User: The target is the FAD-linked sulfhydryl oxidase of African swine fever virus.

Target sequence: MLHWGPKFWRALHLYAIFFSDAPNWKEKYEAIQWILNFIESLPCTMCRHHAFSYLTKNPLTLNNSEDFQYWTFAFHNNVNKRLNKKIISWSEYKNIYEQSILKTIEYGKTDFIGAWSSL

Starting nanobody, numbered sequentially along the chain: EVQLVESGGGLVQPGGSLRLSCAASGFSFTRNDIIGWVRRAPGKGEELVAYIVPIIGYTDYADSVKGRFTISADISKNTAYLQMNSLRVEDTAVYYCAKGRLGGDEDFDHWGQGTLVTVSS

Predicted complex (target, then binder):
């Protein structure tokens, strides 16, 4: 469980970060399909069920990258709140996650996404 | 056989409202199904005005109709709706309900016969 969580969260947040700031219809269709495939790739049945339930109750926001990032941030906090794990503010997400991406690219040790999804 | 049957078109004054319905049969909605409303005005090509992914509730709109039109679906009735408010003369068109799938080669692969909406004084 712990070894797969941070990788899945990293993939999700990075997809939203590199999403277009002015997406067309096709880019939005692709993001929806990517999210559905992401959910189906989660290794536990309960995880897949909860993620899909969240998606149906909280539709994706795909007007630009920042909207999509906010959706992934809110989803991650929702999962962590349910699991009694650390939650963060939006400003913490934006400042810390950008630094964590740089450290991850350099293979520096970053625990931000790991701490957000661990335990 | 997949069938889409539109209803709810008609003549309405500017500023008025109409609600279009699209009754689907021959399939049940899946996570990847898209239902869209496409309009064709005289002398113009097709314009996708709104679409919904019914199972996950995702909707999107053309800029020309944002804030005035609302797409929705009732999965139990296998039906999609387009609520059109604050109608303008330029909304005059034949409105087609269309079905497609995410990740398909075409945006839409099944079409209804269309319903005419006329906005005129």
């Amino acid at each position: 469980m712990l070894h797969w969580g941070p990788k899945f969260w990293r993939a999700l947040h990075l997809y939203a970060i590199f999403f277009s700031d002015a997406p067309n219809w096709k880019e939005k269709y692709e993001a929806i399909q990517w999210i559905l495939n992401f959910i189906e790739s989660l290794p536990c049945t309960m995880c897949r069920h909860h993620a899909f339930s969240y998606l149906t109750k909280n539709p994706l926001t795909l007007n630009n990258s920042e909207d999509f990032q906010y959706w992934t941030f809110a989803f991650h906090n929702n999962v962590n709140k349910r699991l009694n794990k650390k939650i963060i503010s939006w400003s913490e997400y934006k400042n810390i996650y950008e630094q964590s991406i740089l450290k991850t690219i350099e293979y520096g040790k970053t625990d931000f996404i790991g701490a957000w999804s661990s335990l | 056989e997949v069938q889409l049957v539109e209803s709810g078109g008609g003549l309405v004054q500017p500023g008025g409202s109409l609600r279009l319905s699209c009754a689907a049969s021959g399939f049940s909605f899946t996570r990847n199904d898209i239902i869209g409303w496409v309009r064709r005005a005289p002398g113009k090509g097709e314009e996708l005005v709104a679409y919904i992914v019914p199972i996950i509730g995702y909707t999107d709109y053309a800029d020309s109709v944002k804030g005035r039109f609302t797409i929705s679906a009732d999965i139990s009735k296998n039906t999609a709706y387009l609520q059109m408010n604050s109608l303008r003369v330029e909304d005059t068109a034949v409105y087609y309900c269309a079905k497609g799938r995410l990740g398909g080669d075409e945006d839409f692969d099944h079409w209804g016969q269309g319903t005419l909406v006329t906005v005129s004084s």

Reply: All structures and binding effects here are computed by a model, not measured.

User: What does the nanobody mutation I55L do?

Reply: Computed binding goes down. In CDR2, I55 rests against target F52, whereas leucine trades that contact for a backbone hydrogen bond to target T56. Neighboring I56 also leaves F52, so poorer coverage of that ring may be the cost.

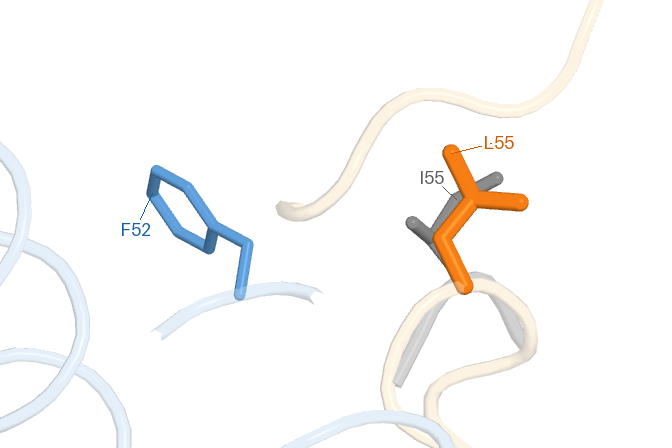
I55L beside target F52, with the old side chain gray, the new one orange and target residues blue. Here and below, any dashes link polar atoms that lie close in one sampled model; the text goes by what most predictions agree on, which may be fewer bonds.

User: What about R31S with G57V?

Reply: The pair lowers computed binding. In CDR1, serine keeps arginine's contact with target L36 but loses F52 and the salt bridge to E40. Binder position 57 only grazes the target either way. The lost arginine contacts may matter, though neither mutation is isolated.

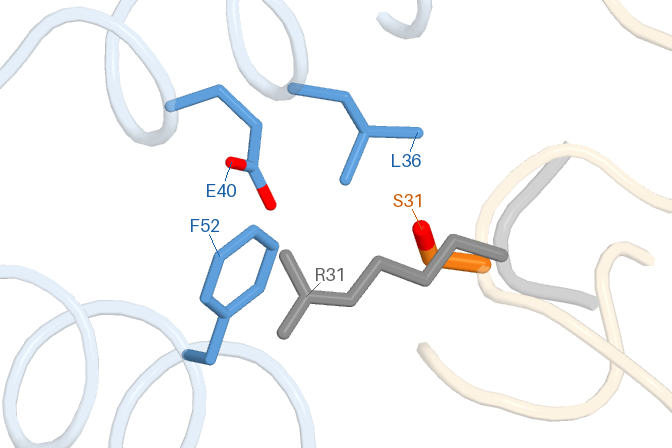
R31S with target L36, E40 and F52.

User: And I56Q with G103H?

Reply: Computed binding falls sharply. Binder I56 lies against target F52 and L55, while G103 in CDR3 skims Q33. Polar glutamine may suit that hydrophobic patch poorly, but the design cannot be placed reliably, so its contacts are unknown.

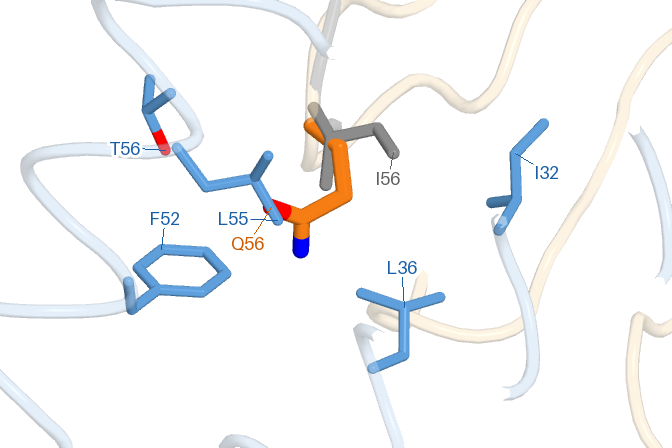
I56Q with target I32, L36, F52, L55 and T56.

User: How does D107P fare?

Reply: Computed binding goes up, and this design becomes the template. The CDR3 aspartate hardly reaches target Y29, whereas proline sits against target W25. A nonpolar ring plausibly suits this aromatic surface better than a charge, and may stiffen the loop. Binder I34 and V53 also gain packing, although I55 and I56 leave target F52.

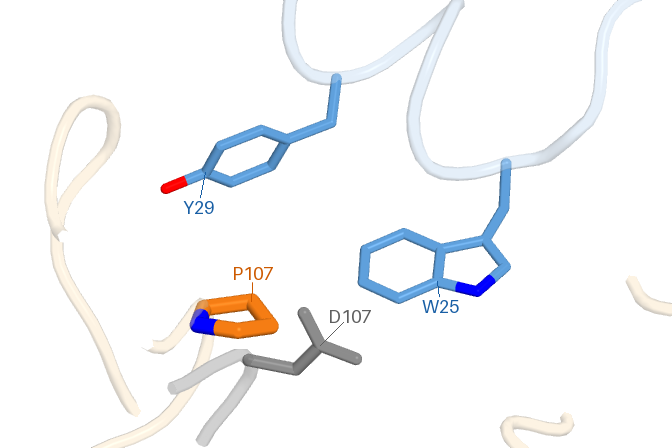
D107P with target W25 and Y29.

User: What happens with R31T and V53F?

Reply: They bring computed binding down. Threonine touches target L36 and F52 but cannot keep the E40 salt bridge. In CDR2, phenylalanine meets target I32 just as valine does, while framework L48 loses target W25. Either lost charge or added bulk could be responsible.

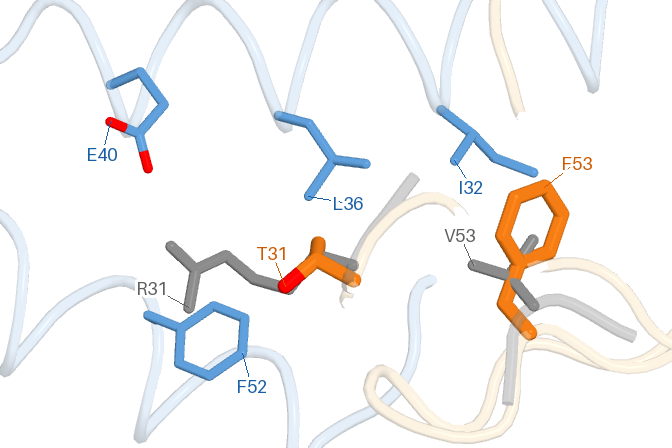
R31T and V53F with target I32, L36, E40 and F52.

User: And I34L together with G103F?

Reply: Computed binding rises, so both join the template. Binder G103 offers a backbone hydrogen bond to target Y29; phenylalanine instead spreads across Q33, L36 and N37 on the target helix. Neighboring L102 gains backbone hydrogen bonds to Y29 and Q33, while binder position 34 largely withdraws from Y29. Broader helix coverage is a likely reason, but the mutations' effects cannot be separated.

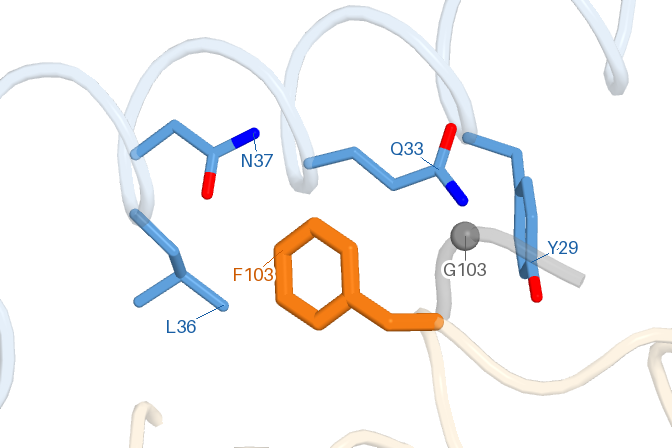
G103F with target Y29, Q33, L36 and N37.

User: What do Y58W and L102W do?

Reply: Computed binding drops. Binder Y58 nestles against target I32, L60 and L62; tryptophan keeps I32 and L62, adds K28 and hydrogen bonds to the L60 backbone. At binder position 102, tryptophan reaches target W25 and K26 but gives up I32 and the backbone bonds to Y29 and Q33. The nanobody shifts, suggesting the larger rings do not fit the previous arrangement.

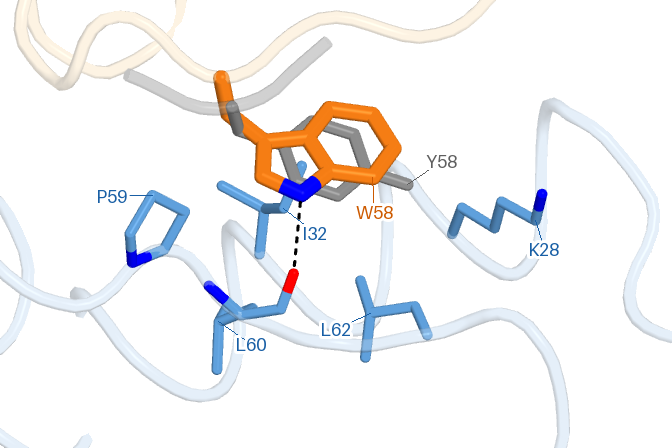
Y58W with target K28, I32, P59, L60 and L62.

User: How about R31S, I52L and P54L?

Reply: Computed binding goes up, and all three are carried forward. None of the new residues touches the target consistently. Binder R31 already lacks its salt bridge in the template, so serine gives up only target F52. Elsewhere, binder L34 and V53 settle against target Y29, V53 also meets I32, and binder K66 no longer sits near the similarly charged target K28. The benefit appears indirect, perhaps through loop shape.

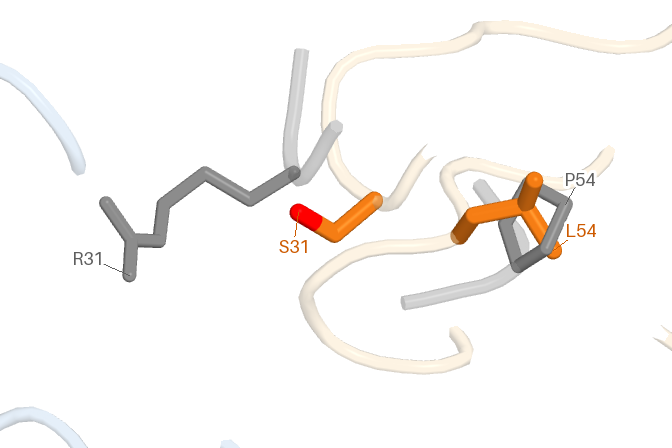
R31S and P54L, with the old binder overlaid on the new pose.

User: What if L34I, F103G and P107D restore those starting residues?

Reply: Computed binding goes down steeply. In the template, L34 contacts target Y29, F103 covers Q33 and N37, and P107 lies against W25 and Y29. No dependable pose emerges after the reversal, suggesting that these binder residues matter as a group.

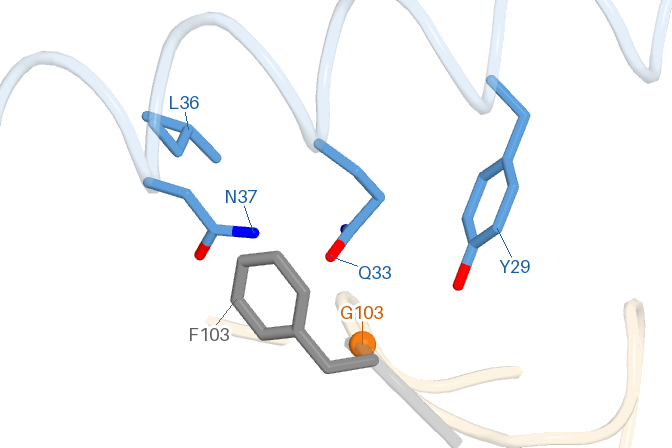
F103G with target Y29, Q33, L36 and N37.

User: And L34M with Y58M?

Reply: There is a large fall in computed binding. Yet binder M58 keeps tyrosine's partners, target I32, L60 and L62, and M34 adds target W25 to Y29. Binder V53 and L102 lose their packing on Y29. Flexible methionines may fit less snugly, but the contacts do not explain so large a drop.

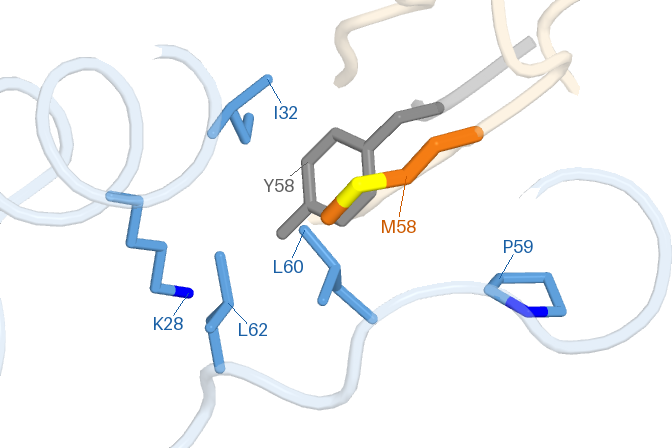
Y58M with target K28, I32, P59, L60 and L62.

User: What comes of L34R, V53W and L102E?

Reply: Computed binding plunges. All three template residues lie against target Y29, with V53 also on I32 and L102 on L36. Putting two charges and a bulky ring there probably disrupts hydrophobic packing, though there is no trustworthy pose to confirm it.

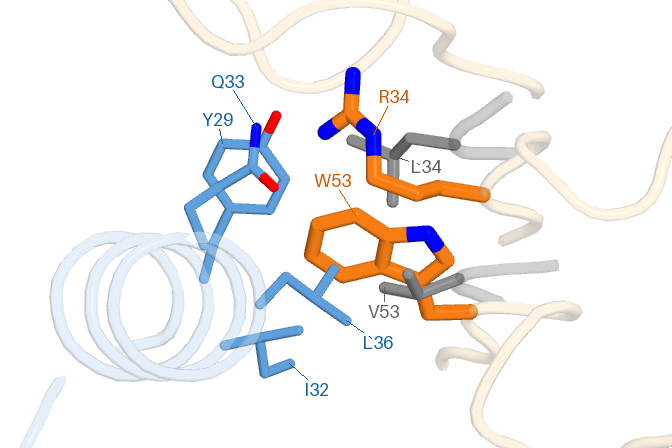
V53W and L34R with target Y29, I32, Q33 and L36.

User: What does T30S do alone?

Reply: It lowers computed binding. Neither residue at this CDR1 position holds a lasting target contact. Binder L102 loses target L36 and binder K66 approaches target K28 again, but other contacts form, so the cause is unclear.

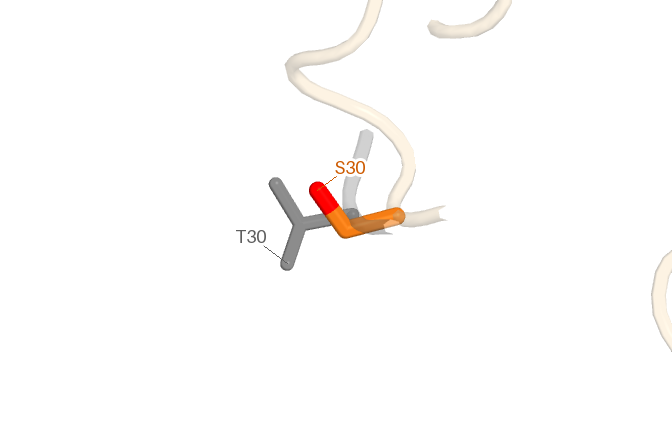
T30S, with no target residue close enough to draw.

User: How do V53F, L102F and F103E fare?

Reply: Computed binding declines. Binder F53 adds target L36, and F102 trades Y29 for packing on N37 and backbone bonds to Q33 and N37. However, binder E103 only brushes Q33 and N37, and binder Y51 and F108 lose target W25. Those losses may outweigh the gains.

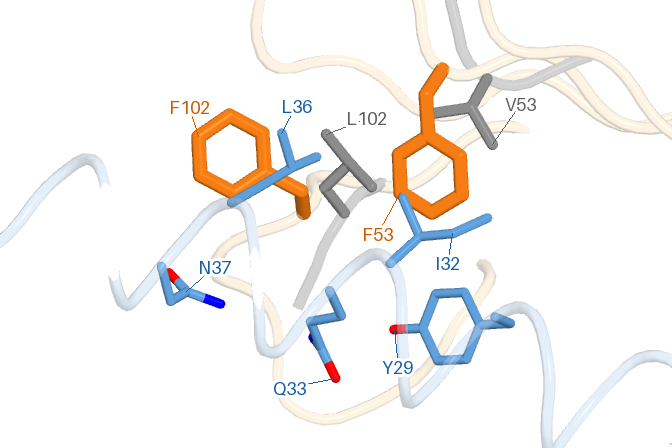
L102F and V53F with target Y29, I32, Q33, L36 and N37.

User: And R101Y with L102N?

Reply: Computed binding ends up far below the template's. Binder position 101 goes from grazing target Y29 to a backbone hydrogen bond with it. N102 keeps target L36 and makes backbone bonds to Y29 and Q33, but leucine's packing on Y29 disappears, as does that of binder V53. The added hydrogen bonds seem unable to replace nonpolar contact.

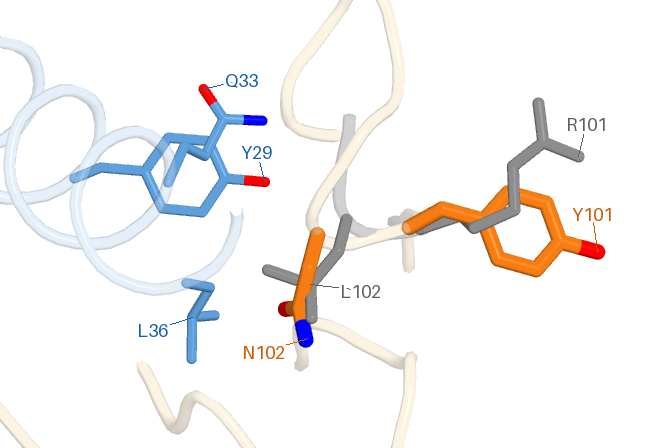
L102N and R101Y with target Y29, Q33 and L36.

User: What about G104A?

Reply: Computed binding is essentially unchanged, and the template keeps G104. Either residue only skims target Q33, so the extra methyl group seems to have little to engage.

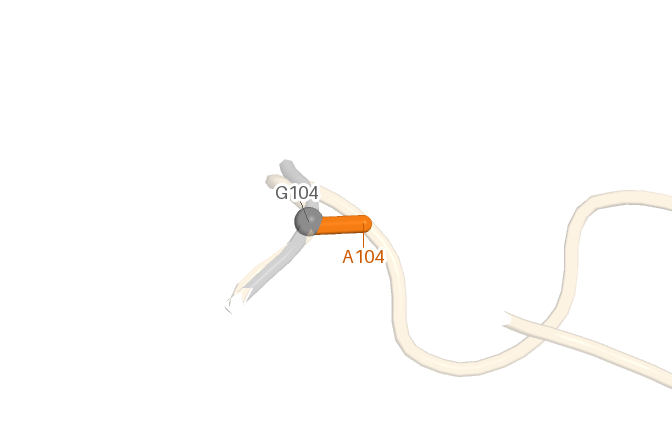
G104A, with no target residue near enough to show.

User: Which design is best overall?

Reply: The one carrying R31S, I34L, I52L, P54L, G103F and D107P. Its computed binding is far above the start's, and its interface is predicted with confidence.

Final sequence: EVQLVESGGGLVQPGGSLRLSCAASGFSFTSNDLIGWVRRAPGKGEELVAYLVLIIGYTDYADSVKGRFTISADISKNTAYLQMNSLRVEDTAVYYCAKGRLFGDEPFDHWGQGTLVTVSS

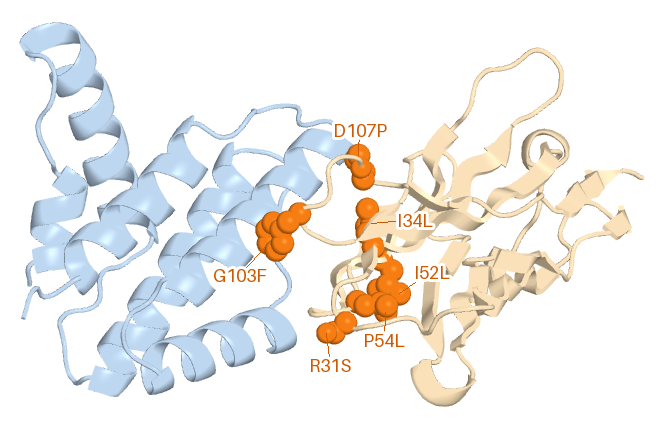
The final complex, with the target pale blue, the binder pale orange and side chains that differ from the start as orange spheres.

User: What does this target want from a binder?

Reply: The predictions favor nonpolar coverage of its helices. Target W25 takes binder L48, Y51, P107 and F108, while target Y29 takes L34, V53, L102 and P107. Proline over aspartate at 107 is the one gain traced to a single mutation.

Further along, they favor an aromatic F103 over target Q33 and N37, and Y58 against target I32, L60 and L62. Branched hydrophobic I55 and I56 cover target L36, F52, L55 and T56, and acidic D60 pairs with target K28. Away from the contacts, binder position 30 does better with threonine than serine.

The predictions disfavor leucine at binder position 55. They also disfavor designs with charged or polar replacements at 34, 56, 102 or 103, large rings at 53 or 102, or tryptophan or methionine at 58, although those lessons come from combined mutations and are less certain for any one position.